The target was a lipoyl-binding domain-containing protein from Bacillota.

Target sequence: MEKKLLMPKLRPEMEKAVLCAWLKEVGDEIKSGEPVYEIETDKVVTQVESSYDGVLKSKLYEEGDTVDVLLPVALVEEKQEAV

Starting antibody Fv, with heavy (HC) and light (LC) chains each numbered sequentially: VH: EVKLHQSGAELVNPGASVKISCKAPGYTSTIFLMEWVKQRPGHGLEWIGEIVSNDGDINYNEKFKDKATFTADTSSNTAYMQLSSLTSDDSAVYYCAKQALLYWGQGTTVTVSS VL: DIELTQSPSSMYASLGERVTITCKASQDVEKYLNWFQQKPGKSPKTLIYHATRLQDGVPSRFSGSGSGQDYSLIISSLEFEDMGIYYCLQGLSTPSTFGGGTKLELK

The predicted pose of the binder on its target:
């Protein structure tokens, strides 16, 4: 089952952020709570964690891209066995 | 406003194939996620599947895995869906959509003659 | 697959009336819930994404609310141009799925 990781909306007034680094490569295993990419807002770099266990399937943006909040940034193939 | 442009209507014989194109504007990201949706009167909307343009990652709805084939051409920002072995059940309007079904194309009507 | 149940399936409303359309998901969709409008013979037009976020170019009389399994689309004051069919869709997990639609007509 495929899930989407979104550009987080960290504050009510936040409209966008810069994707500044990927911390995983396509094909890497990801655990819930594990950082996948970094974003920059107002000179603050924040790591974005996966909410899902699985494998990074696709990156939808390149480092340096500005992305509006709540748009998909990555695709993760989720493991369905978790409880 | 993002406008997706789909190829024109198709009238085809049973058993034939058809290939629908969907072109995105060239000024956005070099990577795009394109999804395909079928709409028939009385059957609502059905998600056919998706393709990521640069790595060719594809996910088909199980219902359509033997019907639809996706390809993409990153240099022209165009995605394609081929429908094979057409029957009357394949007569529908087909949409492409981008960014997790956020931006929609104008639709392509496929009519399979009897 | 995640099932989406829209209510009502059709309705009549007067100009200036507040309209509420609901969408119930068979499981938590984590606000990965969009609303779109479709007029006869036209392509879908997204109104709301991520449950509450208004798409650029959509009038502010449209709003969305909800979380978990229960979501609503609200038109604060109905305009003539708002006639059509409204759908919810979930994009949390594949396959993406759609509500059955709500046909909105003027009295």

All structures and binding effects here were computed, and only experiments could confirm them.

The first mutant had threonine in place of HC Ile58, which grazed target Lys57, and methionine in place of LC Arg53, which formed a salt bridge with target Glu15 but lay near Lys9. Predicted binding was improved, and this became the reference, the design on which further mutations were made. Met53 packed against target Leu70, and that contact, with relief from charge repulsion, may have outweighed the lost salt bridge.

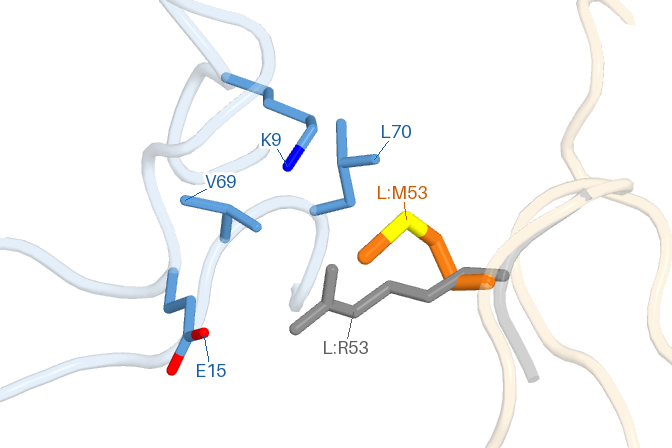
LC Arg53 (gray) replaced by methionine (orange), with target Lys9, Glu15, Val69 and Leu70 (blue). Dashes in these pictures mark polar contacts in a single prediction; some don't hold up in repeat predictions, and the text doesn't count them.

Next came serine in place of HC Gly56, which had no stable contact, and glutamine in place of LC Tyr32, which touched target Leu6 and hydrogen-bonded to the Lys4 backbone. The pair was favored by the calculation and retained. Gln32 kept only the Leu6 contact, Ser56 found no partner, and HC Asp57 lost its salt bridge to target Lys57, so the contacts did not explain the gain.

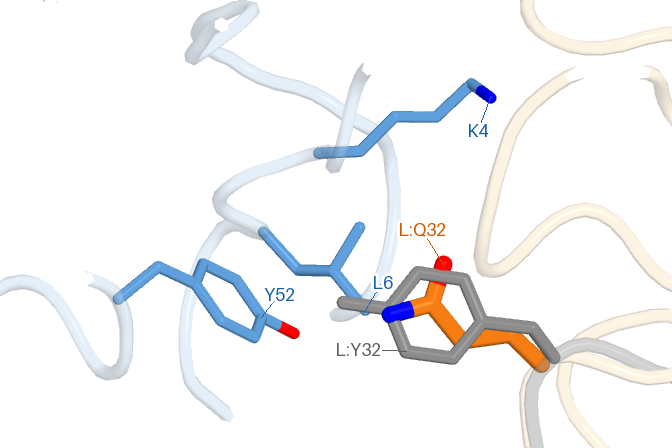
Glutamine in place of LC Tyr32, with target Lys4, Leu6 and Tyr52.

Lysine in place of HC Ser29, which had no regular partner, accompanied asparagine in place of HC Asp55, which brushed target Lys57 and Ser58. The modelled interaction got stronger, and both were kept. Lys29 lay against target Tyr61 and Asp65 and hydrogen-bonded to the Thr66 backbone, while Asn55 remained peripheral. A long, positive side chain plausibly suited this acidic neighborhood.

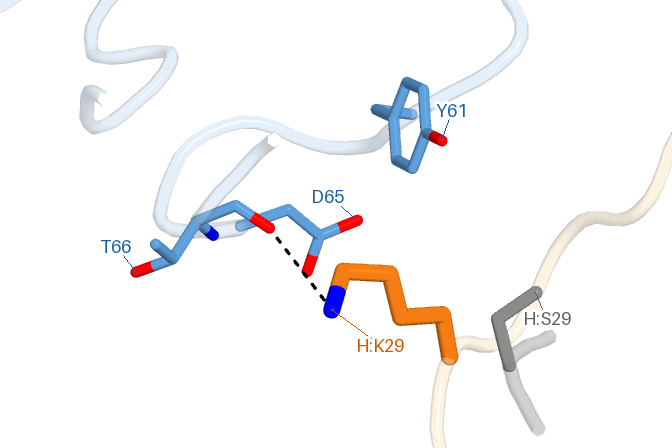
Lysine in place of HC Ser29, with target Tyr61, Asp65 and Thr66.

Another mutant restored isoleucine in place of HC Thr58, which skimmed target Lys57, and put histidine in place of LC Ser93, which rested on target Lys3. It was predicted to bind much more weakly and was discarded. His93 touched target Met1 and Lys3, but neighboring LC Thr94 lost its hydrogen bonds to the target Glu2 backbone. The larger ring may have displaced the loop.

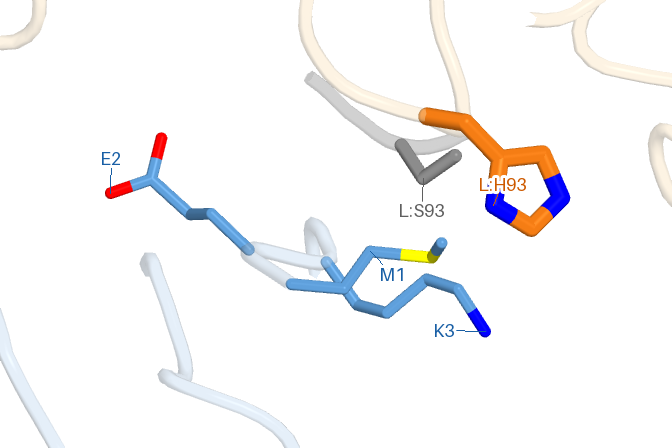
Histidine in place of LC Ser93, with target Met1, Glu2 and Lys3.

Glutamate was then tried in place of HC Lys29, the partner of target Tyr61, Asp65 and Thr66, with asparagine in place of HC Gln99, which grazed target Tyr61 and Leu71. This was computed to be unfavorable, and the reference stood. Asn99 still brushed Leu71, but Glu29 held none of the lysine's contacts, perhaps because Asp65 repelled it.

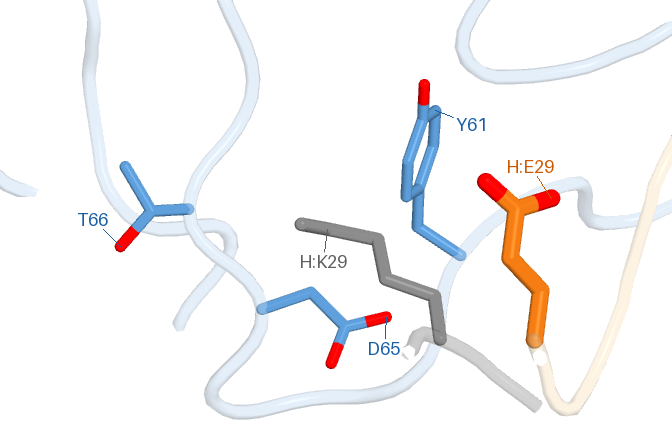
Glutamate in place of HC Lys29, with target Tyr61, Asp65 and Thr66.

Tyrosine in place of LC Glu30, which hydrogen-bonded to target Tyr52, was paired with aspartate in place of LC Gln32, which touched target Leu6. Predicted binding was reduced, so neither was kept. Both contacts disappeared, as did the hydrogen bonds from LC Thr94 to target Glu2. Tyrosine probably could not mimic the carboxylate, and aspartate may have been too short to reach Leu6.

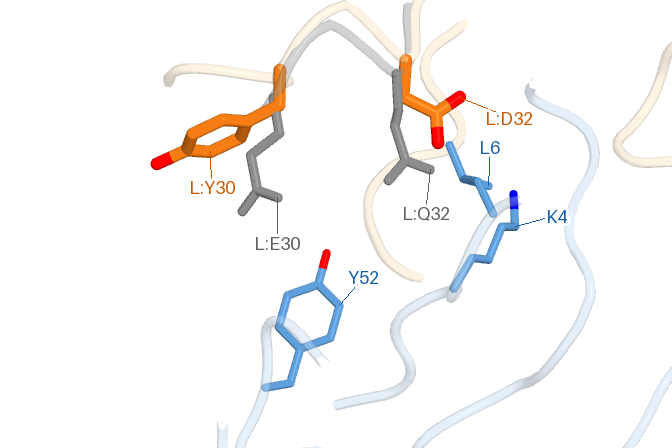
Aspartate in place of LC Gln32 and tyrosine in place of LC Glu30, with target Lys4, Leu6 and Tyr52.

The next mutant had leucine in place of HC Ile31, which contacted target Leu60 and Tyr61, and proline in place of HC Ala100, which contacted target Lys4 and Pro72. It also had asparagine in place of LC Tyr49, at the edge of target Val69 and Leu70, and phenylalanine in place of LC Ser93, against target Lys3. The calculation strongly disfavored it, and it was dropped. The complex could not be modelled reliably, leaving the cause unresolved.

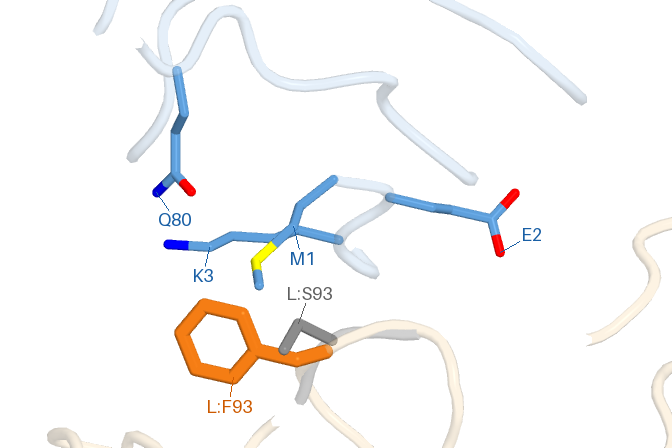
Phenylalanine in place of LC Ser93, with target Met1, Glu2, Lys3 and Gln80.

Leucine in place of HC Ile31, against target Leu60 and Tyr61, returned with glycine in place of LC Ser93, against target Lys3. The modelled interaction got weaker, and the reference remained. Leu31 kept both partners, but nearby HC Lys29 lost target Tyr61 and Thr66, and Gly93 made only glancing contact. Altered branching at 31 or added flexibility at 93 could have been responsible.

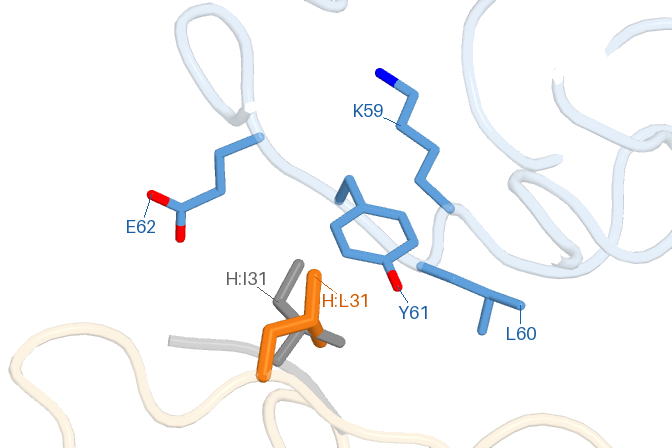
Leucine in place of HC Ile31, with target Lys59, Leu60, Tyr61 and Glu62.

Isoleucine in place of HC Thr58, which skimmed target Lys57, was next combined with alanine in place of HC Leu101, which had no stable contact. Alongside came tryptophan in place of LC framework Tyr49, which brushed target Val69 and Leu70, and glutamate in place of LC Gly91, whose backbone hydrogen-bonded to target Lys4. This mutant was predicted to bind more tightly and became the reference. Trp49 packed against target Leu70 and Leu71, while Glu91 kept the hydrogen bond and added a salt bridge to Lys4. Better hydrophobic coverage and charge pairing may both have contributed.

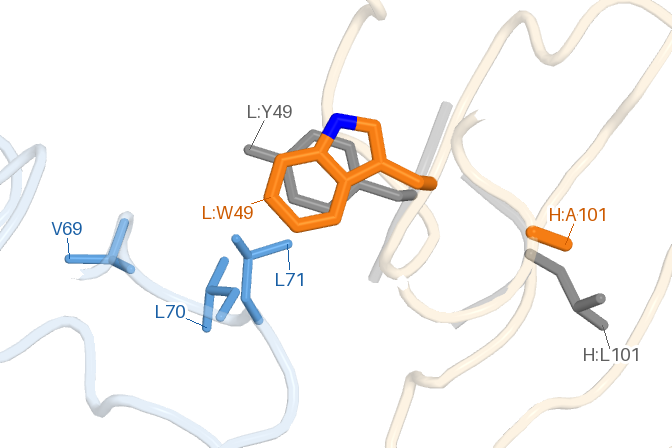
Tryptophan in place of LC Tyr49 and alanine in place of HC Leu101, with target Val69, Leu70 and Leu71.

Tryptophan in place of HC Leu33, which rested on target Leu60, came with tyrosine in place of LC Glu30, the partner of target Tyr52. Predicted binding was sharply reduced, and both were rejected. No trustworthy binding geometry emerged, so crowding near Leu60 and loss of the Tyr52 hydrogen bond remained conjectures.

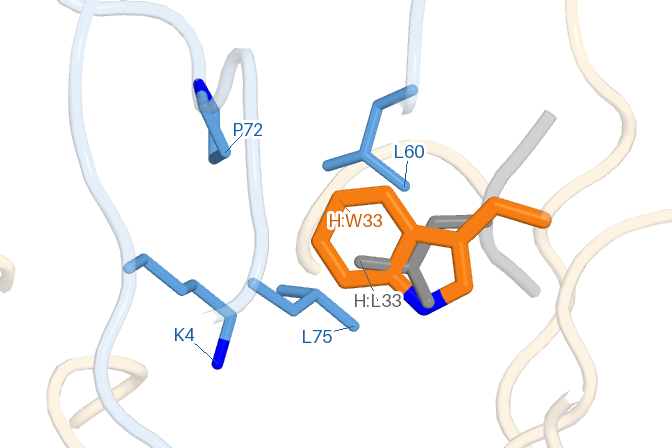
Tryptophan in place of HC Leu33, with target Lys4, Leu60, Pro72 and Leu75.

Aspartate went in place of HC Val52, which touched target Ser58 and Leu60, and isoleucine in place of HC Asn59, which hydrogen-bonded to target Glu2. The pair was computed to be very unfavorable and was set aside. Asp52 hydrogen-bonded to Ser58 but left Leu60, Ile59 merely packed against Glu2, and HC Lys29 and Thr30 lost their hydrogen bonds. A charge beside leucine and a hydrocarbon beside glutamate were probably both poor matches.

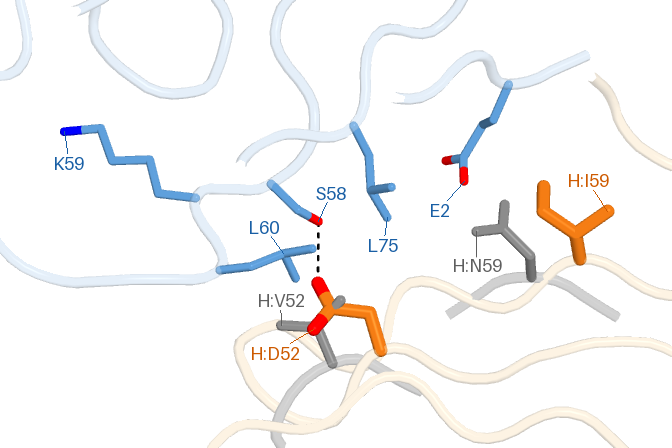
Aspartate in place of HC Val52 and isoleucine in place of HC Asn59, with target Glu2, Ser58 and Leu60.

Four HC mutations followed: methionine in place of Tyr27, glutamine in place of Thr30, phenylalanine in place of Ile31 and valine in place of Asn59. On the target, the old residues respectively grazed Tyr61, hydrogen-bonded to Glu62, touched Leu60 and hydrogen-bonded to Glu2. The mutant was predicted to bind more weakly and was not kept. Phe31 and Val59 still touched their partners, but both hydrogen bonds vanished and HC Lys29 and Leu33 lost contacts, suggesting a poorly seated first HC loop.

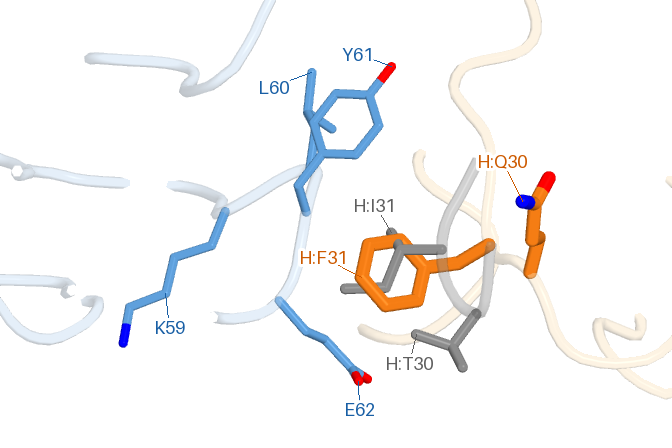
Phenylalanine in place of HC Ile31 and glutamine in place of HC Thr30, with target Leu60, Tyr61 and Glu62.

Phenylalanine in place of HC Ile31, against target Leu60, was also tested with arginine in place of HC Ser56, which brushed target Lys57 and Ser58. The modelled interaction got much weaker, and the reference stood. Phe31 shifted to target Glu62, Arg56 found no steady partner, and HC Lys29 lost its packing and its Thr66 hydrogen bond. New salt bridges elsewhere apparently could not compensate.

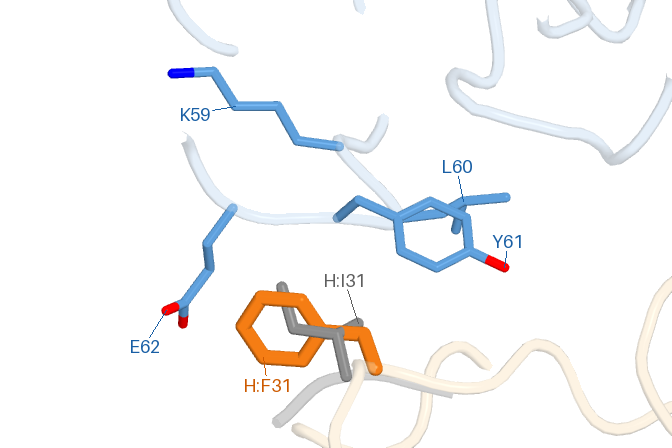
Phenylalanine in place of HC Ile31, with target Lys59, Leu60, Tyr61 and Glu62.

Tryptophan in place of HC Glu50, which lay near the like charge of target Glu2, was joined by phenylalanine in place of LC Leu92, which touched target Lys3 and shared a backbone hydrogen bond with Lys4. Predicted binding was improved, giving a new reference. Trp50 packed against target Glu2, Lys4 and Leu75, Phe92 kept only the Lys3 contact, and HC Ser56 gained a hydrogen bond to target Ser58. Exchanging repulsion for broad packing likely helped, though neither mutation was tested alone.

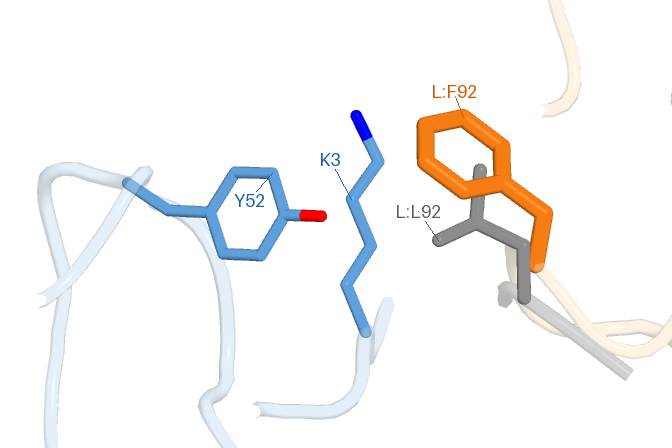
Phenylalanine in place of LC Leu92, with target Lys3 and Tyr52.

Glutamate in place of HC Leu33, against target Leu60, accompanied lysine in place of HC Ser56, now bonded to target Ser58. The pair was strongly disfavored by the calculation and dropped. Neither new side chain held a contact. Glutamate presumably suited the hydrophobic surface poorly, and lysine may have been too long to reproduce serine's hydrogen bond.

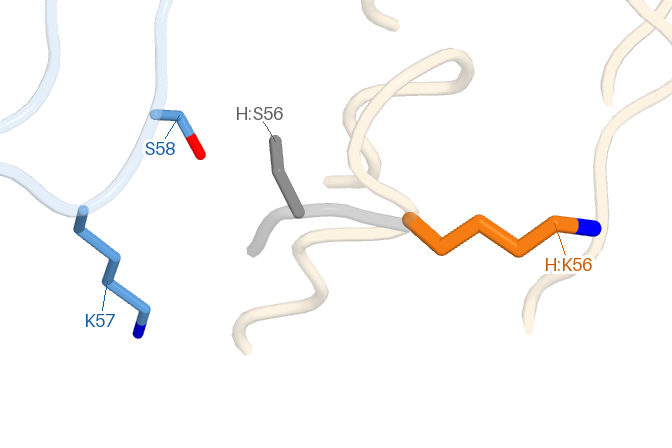
Lysine in place of HC Ser56, with target Lys57 and Ser58.

Another mutant carried phenylalanine in place of HC Ile31, against target Leu60, and methionine in place of HC Leu102, which grazed target Leu71. It added threonine in place of LC His50, against target Leu70, and tyrosine in place of LC Ser93, against target Lys3. It was predicted to bind far more weakly and was rejected. Phe31, Met102 and Thr50 all packed against the target, but Tyr93 disengaged, and HC Lys29 and Thr30 lost their hydrogen bonds. The added rings may have distorted their loops.

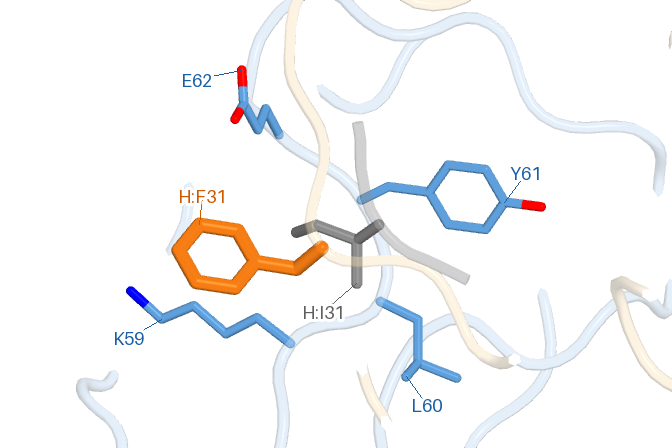
Phenylalanine in place of HC Ile31, shown beside target Lys59, Leu60, Tyr61 and Glu62.

The best design overall was the reference that gained HC Trp50 and LC Phe92, and it was predicted to bind far more tightly than the start. It also carried HC Lys29, Asn55, Ser56 and Ala101, and LC Gln32, Trp49, Met53 and Glu91.

Final sequence: VH: EVKLHQSGAELVNPGASVKISCKAPGYTKTIFLMEWVKQRPGHGLEWIGWIVSNNSDINYNEKFKDKATFTADTSSNTAYMQLSSLTSDDSAVYYCAKQAALYWGQGTTVTVSS VL: DIELTQSPSSMYASLGERVTITCKASQDVEKQLNWFQQKPGKSPKTLIWHATMLQDGVPSRFSGSGSGQDYSLIISSLEFEDMGIYYCLQEFSTPSTFGGGTKLELK

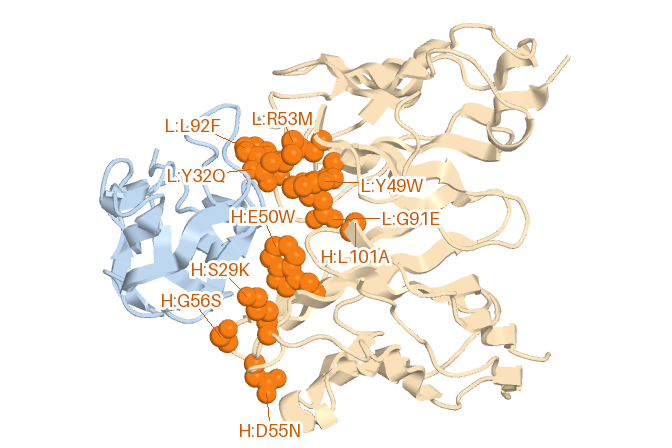
The final complex, with the target pale blue, the binder pale orange and side chains that differ from the start as orange spheres.

Because mutations always came in groups, preferences at single positions were inferences. The predictions favored hydrophobic cover for the target's leucines: aliphatic HC Ile31, Leu33 and Val52 on Leu60, LC Trp49 and Met53 at the Leu70 and Leu71 patch, and HC Trp50 on Leu75. Around these, they favored matched polar partners: acidic LC Glu91 at target Lys4, long, basic HC Lys29 at target Tyr61 and Thr66, and hydrogen bonds from HC Thr30, HC Ser56 and LC Glu30 to target Glu62, Ser58 and Tyr52, respectively. HC Asn59 and LC Thr94 held target Glu2, with a small serine preferred at LC 93.

The predictions argued against like charges near target Glu2 or Lys9, acids facing target Leu60 or Asp65, long basic residues at HC 56, and aromatic rings at HC 31, HC 33, LC 30 or LC 93.